# Fitting a minibinder to a DUF3168 protein

A glutamate sits two positions from an arginine on one strand of the target, a DUF3168 domain-containing protein from Streptomyces. We approach this protein with a 93-residue helical minibinder. Every structure and binding effect described here is a computer prediction, not a measurement.

Target: MSTEQRPTHVSVQLTDCARDDAQAVFAALGRAFPLVVEPAGHGAGATDGRPTVWSTTVDVARSGGHVDGGPLTGAVIADLSGGYQAVGKVREALEECFHAEDKGSASGDQEMEIRLRITPRD

Starting binder: DDPDESSAFEYLRQEFLKLRAFLDKNESDADDDIRDMFTALQRIFRKLENGEPVTREELNSFDFDDPDQNHPTFRLQRFHRLIKIFFYQIILQ

Here is the predicted structure of the unmutated complex.
């Protein structure tokens, strides 16, 4: 599954958030970078059937322009993984749209992962 | 959008395979504690996949709240979080 360095692809996983907030984050990312895969929701509640994990992959090789964030109603936990520079570009794009707080990171040989807590900007 | 239990288990399965591949490629980063945690997570995932009961004690037997998150622990914590999210949706029905 994991291949050699993919310098331009970043995997994005969103958790601990409402569906509308996940959609707002993915819309902002889609304006900043082409989405490689359709955003998808996973998991279903016993009573409401709503996804609880959302995912996509973006390609940072092309920038789409300036990004304005949509409104968020609460926090979103985002896990980003990919090449070092590509993850940094996605993080910068999210910081342009939202407030982002580092909640942890891990580095491997050719890739890294970071966790951000994304909240509305002031 | 078409969420259901089989779709949720397929997503978990893909995430588990990514975790296993990472640990196989980065064996020098995985000490005995990391391997023991992976084995325990694998057992819980297998139970969920097979519809076997999983207790709250099993789910809560991991201590990932260490502020010094290192590379393998971070990935294990992520998968464990996914299991817990889906446990309350899939098993407690």
């Amino acid at each position: 599954m994991s291949t050699e360095q993919r310098p331009t692809h970043v995997s994005v996983q969103l958790t601990d958030c409402a569906r509308d907030d996940a959609q707002a984050v993915f819309a902002a990312l889609g304006r900043a970078f082409p989405l490689v895969v359709e955003p998808a929701g996973h998991g279903a509640g016993a009573t409401d059937g709503r996804p609880t994990v959302w995912s996509t992959t973006v390609d940072v090789a092309r920038s789409g322009g300036h990004v304005d964030g949509g409104p968020l109603t609460g926090a979103v936990i985002a896990d980003l993984s990919g090449g070092y520079q590509a993850v940094g570009k996605v993080r910068e794009a999210l910081e342009e749209c939202f407030h982002a707080e580092d909640k942890g990171s891990a580095s491997g040989d050719q890739e890294m992962e970071i966790r951000l807590r994304i909240t509305p900007r002031d | 959008d078409d969420p259901d239990e089989s779709s949720a288990f397929e997503y978990l399965r893909q995430e588990f395979l990514k975790l296993r591949a990472f640990l196989d490629k980065n064996e020098s980063d995985a000490d005995d504690d990391i391997r023991d945690m992976f084995t325990a997570l694998q057992r819980i995932f297998r139970k969920l996949e097979n519809g076997e009961p999983v207790t709250r004690e099993e789910l809560n037997s991991f201590d990932f709240d260490d502020p010094d998150q290192n590379h393998p622990t971070f990935r294990l914590q992520r998968f464990h979080r996914l299991i817990k999210i889906f446990f309350y949706q899939i098993i407690l029905q």

Each trial mutates the binder and is compared with the baseline, the best design so far. The starting design has no reliable modelled pose, so its contacts are unknown.

## The binder's first and fourth helices

What happens with Y to H at position 11, in helix 1, and L to R at position 82, in helix 4? The pair is predicted to be deleterious. The binding mode stays uncertain, so contacts offer no explanation.

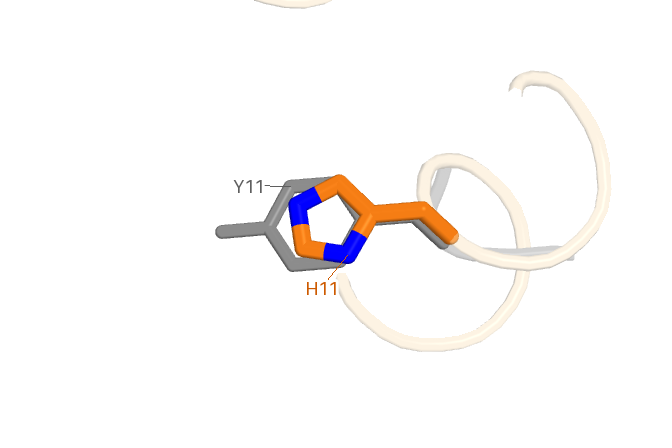
Y to H at position 11 has no target residue near enough to draw; close-ups show old side chains gray, new ones orange and target residues blue. In every panel, a dashed line is a polar contact in that particular model; some don't hold up in repeat predictions, and the text doesn't count them.

How about F to A at position 22, in helix 1, with Q to R at position 77, in helix 4? This too is predicted to be deleterious, again without a dependable pose to interpret.

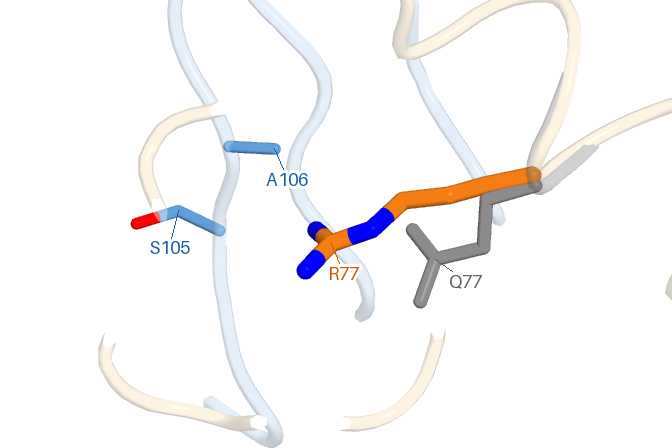
Q to R at position 77 is overlaid near target S105 and A106.

What of A to K at position 8 and R to Q at position 75, in the same two helices? The prediction is deleterious, and the binder remains unplaced.

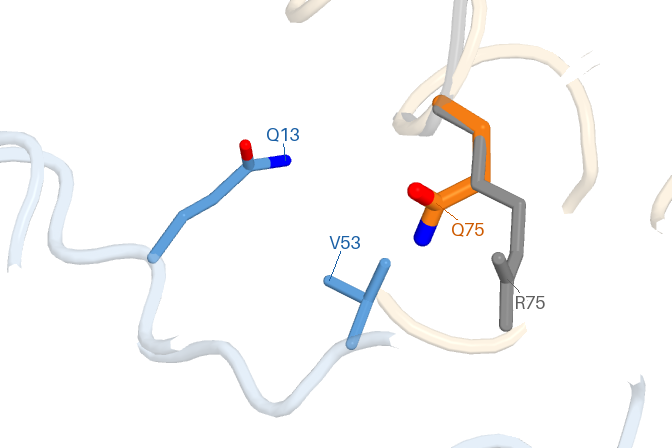
R to Q at position 75 is overlaid near target Q13 and V53.

What follows from H to Y at position 71 and Q to N at position 89, both in helix 4? They are predicted to be beneficial, and both enter the baseline. A pose emerges in which Y71 lies against target A106, S107, G108, E111, M112 and E113, hydrogen bonding to E111. N89 only grazes target G43 and R50. The tyrosine's broad contact suggests it matters more, though neither mutation is tested alone.

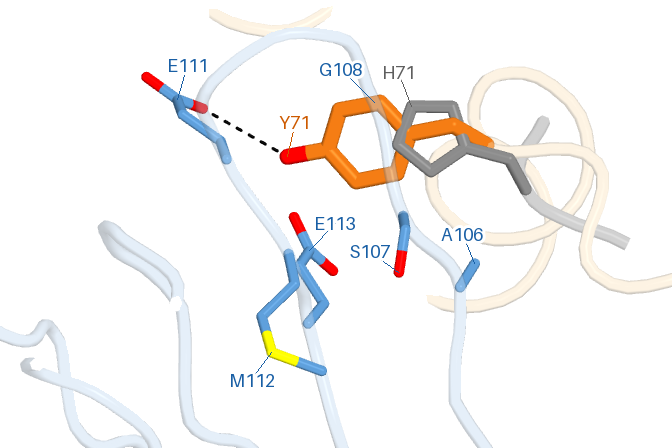
H to Y at position 71 is shown with target A106, S107, G108 and E111 to E113.

## Around the target's strands

Binder E15 hydrogen bonds to target Q13, while Q69, in a loop, brushes target S105 and A106. What do E to A at position 15 and Q to M at position 69 do? They are predicted to be strongly deleterious, leaving no reliable pose. Losing the hydrogen bond may contribute.

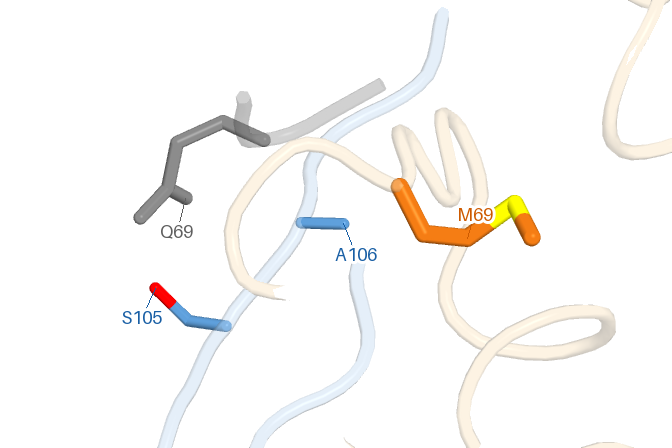
Q to M at position 69 is overlaid near target S105 and A106.

Binder Y71 covers the target's 106–113 stretch, and F74 rests on target G104, S105, A106, E113 and R115. How do Y to L at position 71 and F to M at position 74 fare? Together they are predicted to be strongly deleterious, and the pose becomes uncertain. Removing two nearby rings at once may cost too much packing.

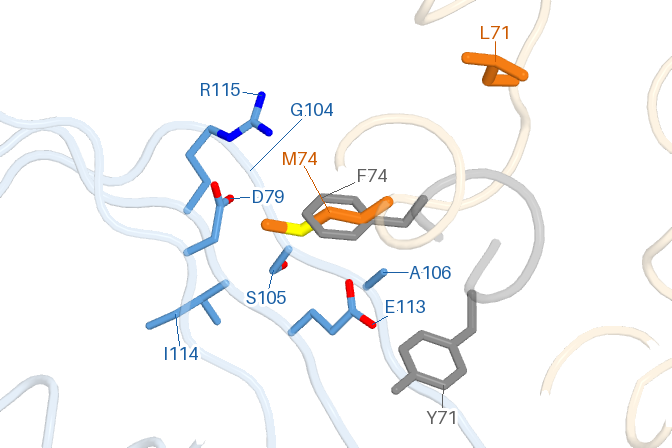
F to M at position 74 and Y to L at position 71 are shown with target residues including A106 and E113.

What if Y to L at position 71 comes instead with F to L at position 9, a helix 1 site without steady target contact? This pair is predicted to be strongly beneficial and becomes the baseline. L71 packs against target A106, S107, G108 and E111, while L9 makes no steady contact.

Elsewhere, binder R75 gains a hydrogen bond to target S81, R78 settles against target E113, and L82 against target Q13. Binder R81 leaves target I77 and D79, and also escapes the like charge of target R115. Helix 4 seems better seated, though the credit cannot be divided between the mutations. Leucine at 71 evidently does not explain the previous loss by itself.

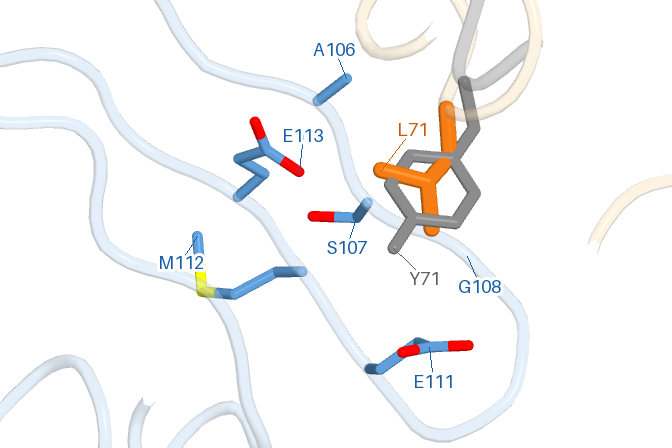
Y to L at position 71 is shown with target A106, S107, G108 and E111 to E113.

## Along the length of helix 4

Binder R78 lies against target D79 and forms a salt bridge with E113, while F86 covers target H42, G43 and V53. What comes of R to K at position 78 and F to K at position 86? The predicted effect is strongly deleterious. K78 keeps the arginine's contacts, but K86 loses the ring's, and binder R81 nears target R115. The likelier cause is a charged chain replacing a nonpolar packing surface at 86.

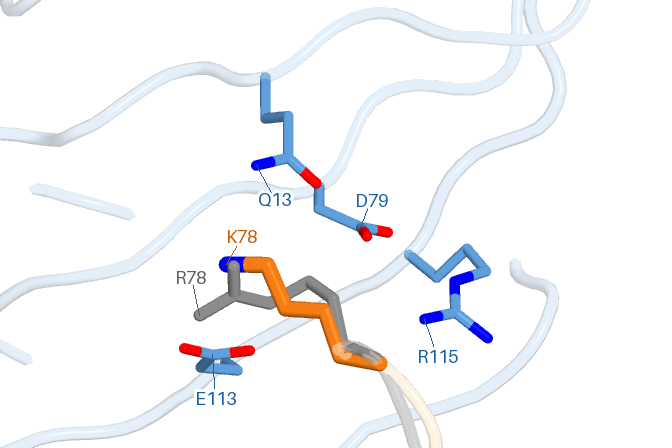
R to K at position 78 is shown with target Q13, D79, E113 and R115.

Neither binder Q14 nor Q77 steadily touches the target, so what does Q to E at both positions 14 and 77 do? It is predicted to be neutral, and the baseline stays. E14 remains free, and E77 forms a salt bridge with target R115. Binder R81 pairs with target D79 but also approaches R115, so attraction and repulsion may cancel.

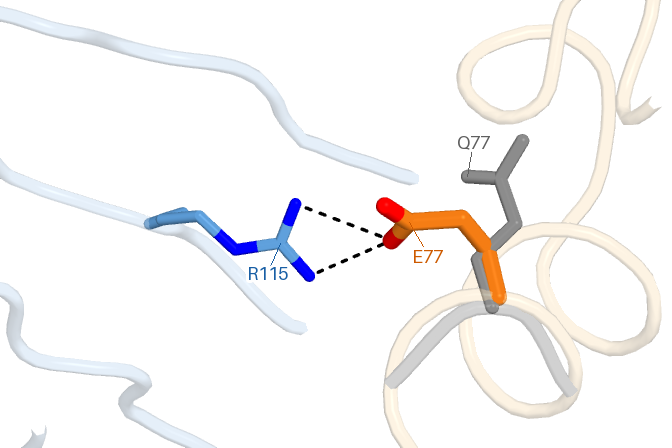
Q to E at position 77 is shown with target R115.

Binder E15 now just skims target Q13, and N89 rests on target A44. What about E to K at position 15 and N to L at position 89? These are predicted to be strongly deleterious, with no dependable pose. Both trials replacing E15 lose the pose, hinting at a role beyond its light contact, although each includes another mutation.

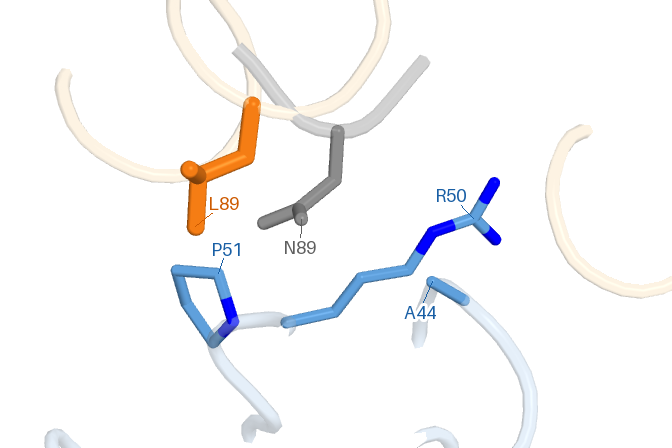
N to L at position 89 is overlaid near target A44, R50 and P51.

Binder L71 meets target A106 to G108 and E111, beside F74 on target G104 to A106, E113 and R115. How do L to I at position 71 and F to H at position 74 compare? A strongly deleterious effect is predicted. I71 trades target G108 for E113, and H74 reaches only A106 and E113. The contacts recently gained by binder R75, R78 and L82 vanish. A smaller, more polar ring probably covers these strands less well.

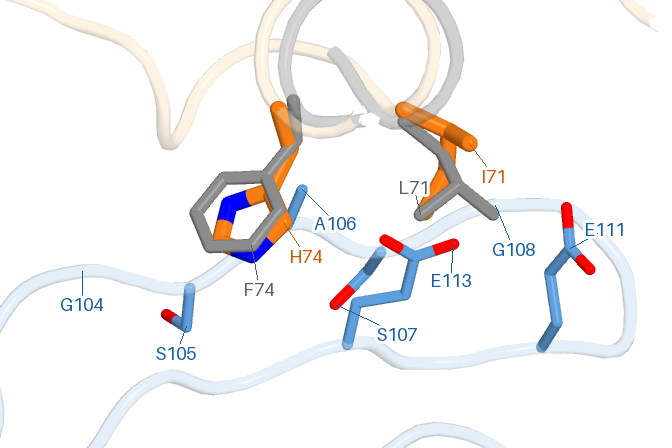
L to I at position 71 and F to H at position 74 are shown with target residues including A106, E111 and E113.

Binder F74 and F86 cover separate patches, around target A106 and V53. What results from F to E at position 74 and F to V at position 86? The pair is predicted to be strongly deleterious, and no reliable pose remains. Glutamate may be repelled by target E113, while valine may be too short for the other patch.

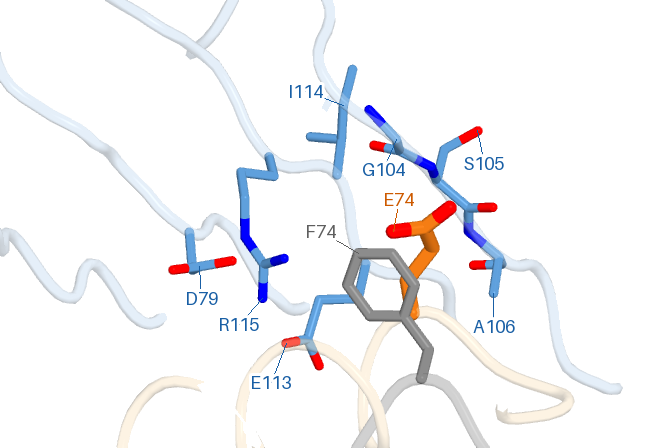
F to E at position 74 is overlaid near target residues including D79, E113 and R115.

## The acidic patch and its surroundings

Binder D4, in helix 1, touches target A44. R75 hydrogen bonds to target S81 and forms salt bridges with E111 and E113. What do D to V at position 4 and R to H at position 75 bring? They are predicted to be strongly deleterious. V4 touches target G43 and A44, while H75 packs and hydrogen bonds only with E113, and binder F74 slips off target G104. Short and mostly uncharged, histidine probably cannot replace the two salt bridges.

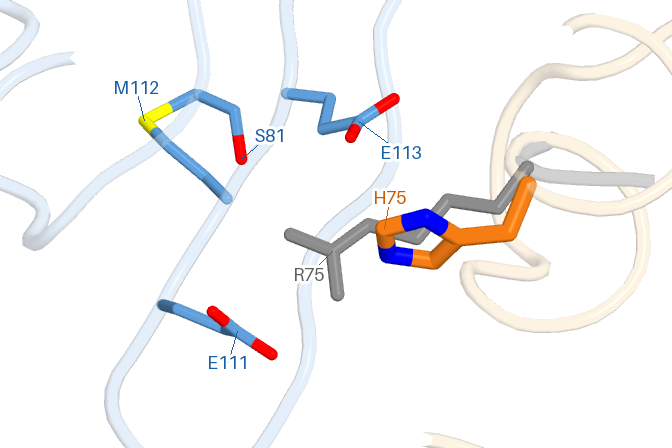
R to H at position 75 is shown with target S81, E111, M112 and E113.

Binder Y11 hydrogen bonds to target Q13 and lies on H42, V53 and S55, while F74 covers the strands around target A106. What is the effect of Y to F at position 11 with F to M at position 74? It is predicted to be neutral, so the baseline is unchanged. F11 keeps the packing, and binder E15 and R78 take up hydrogen bonds to target Q13, perhaps replacing the hydroxyl's. M74 lies on target S105, A106, E113 and I114. Methionine is thus tolerated here, so its earlier poor showing appears to depend on the surrounding sequence.

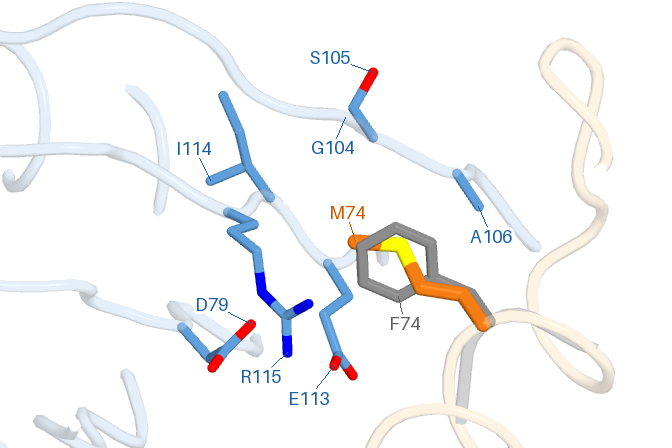
F to M at position 74 is shown with target residues including S105, A106, E113 and I114.

With binder D4 on target A44 and R78 on target D79 and E113, how do D to Q at position 4 and R to F at position 78 fare? The prediction is strongly deleterious. The pose shifts, Q4 loses steady contact, and F78 lies on target Q13 instead. Binder R81 also loses its salt bridge to target D16, and L82 leaves target Q13. An uncharged ring seems a poor partner for two acids.

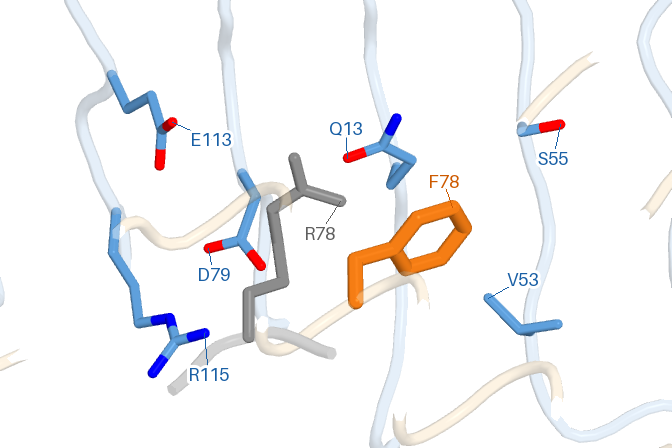
R to F at position 78 is shown with target residues including Q13, D79 and E113.

Binder L71 packs against the target's G108 loop, and R75 pairs with target E111 and E113. What about L to Q at position 71 and R to Q at position 75? These are predicted to be strongly deleterious. Both glutamines hydrogen bond to target E111, but the binder shifts and R78 loses its packing on target D79 and E113. Neutral hydrogen bonds apparently do not repay the lost packing and charge pairing.

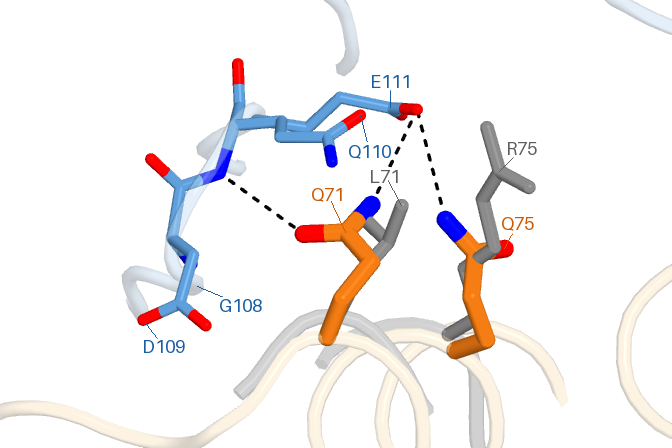
L to Q at position 71 and R to Q at position 75 are overlaid near target G108 to E111.

## The surface around target V53 and A44

Binder D4 touches target A44, and L82 sits on target Q13 and V53. What happens with D to I at position 4 and L to A at position 82? The predicted result is strongly deleterious, without a trustworthy pose. Alanine may leave a gap, although the lost aspartate could also matter.

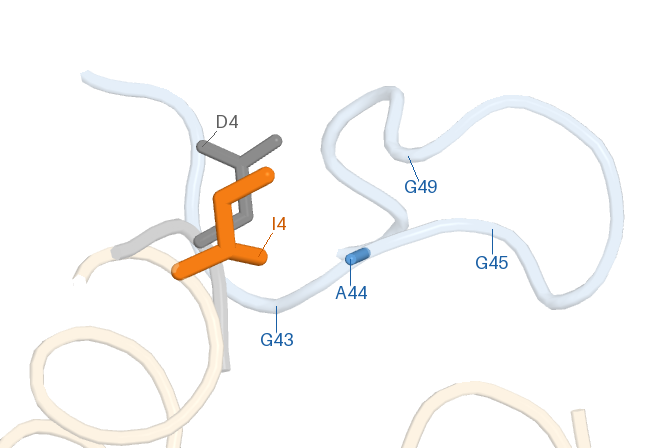
D to I at position 4 is shown with target G43, A44, G45 and G49.

Binder F86 covers target H42, G43 and V53, with N89 nearby on target A44. How do F to M at position 86 and N to M at position 89 perform? They are predicted to be strongly deleterious. The binder adopts a different pose, where neither methionine holds a steady contact. Nonpolar character alone seems insufficient, and a flat ring may fit 86 better.

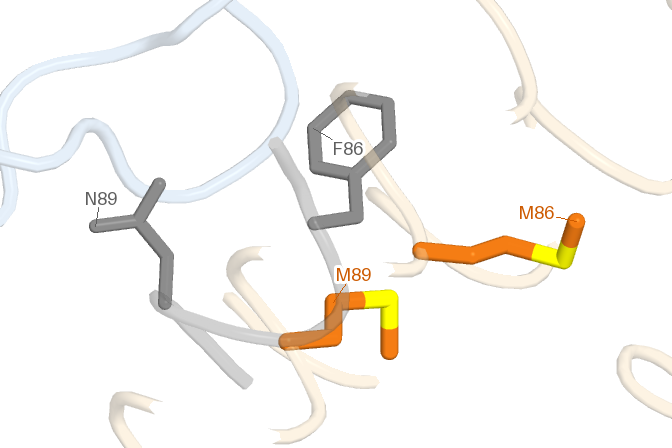
F to M at position 86 and N to M at position 89 are overlaid, with no target residue near enough to draw.

Binder I85 rests on target T15 and V53, and F74 on the strands around target A106. What follows from F to I at position 74 and I to Q at position 85? This is predicted to be strongly deleterious, and the pose is no longer reliable. Branched isoleucine may spread less well than phenylalanine or methionine, and glutamine puts a polar group against target V53.

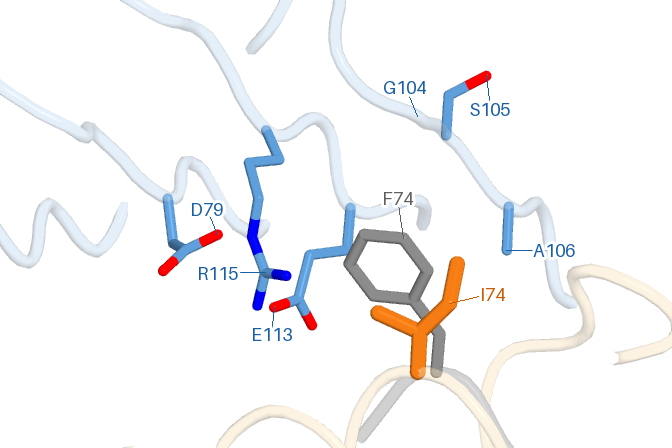
F to I at position 74 is overlaid near target D79, G104 to A106, E113 and R115.

## What this target asks of a binder

The best design carries F to L at position 9, H to L at position 71 and Q to N at position 89. It is predicted to bind far better than the start, with a confidently modelled interface.

Final binder: DDPDESSALEYLRQEFLKLRAFLDKNESDADDDIRDMFTALQRIFRKLENGEPVTREELNSFDFDDPDQNLPTFRLQRFHRLIKIFFYNIILQ

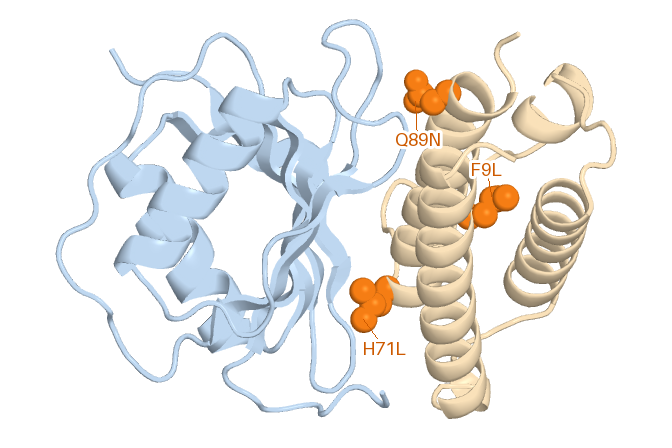
The final complex shows the target in pale blue and the binder in pale orange, with mutated side chains as orange spheres.

The predictions favor helix 4 lying across the target's strands, though paired mutations make each single-position preference an inference. At one end, they favor leucine at 71 against the target's G108 loop, and phenylalanine at 74, with methionine tolerated in one setting. In the middle, they favor positive side chains: binder R75 and R78 for target E111, E113 and D79, and binder R81 for target D16. At the other end, nonpolar L82, I85 and F86 surround target V53, and N89 meets target A44.

Helix 1 adds an aromatic ring at 11 over target H42, V53 and S55, with F22 on target E111 and D4 on target A44. Binder E15 also appears worth keeping.

The predictions argue against removing the positive charge at 75 or 78, putting polar side chains at 74 or 85, shrinking 82, or giving up the ring at 86. An extra salt bridge at the edge, as at 77, need not bring any predicted gain.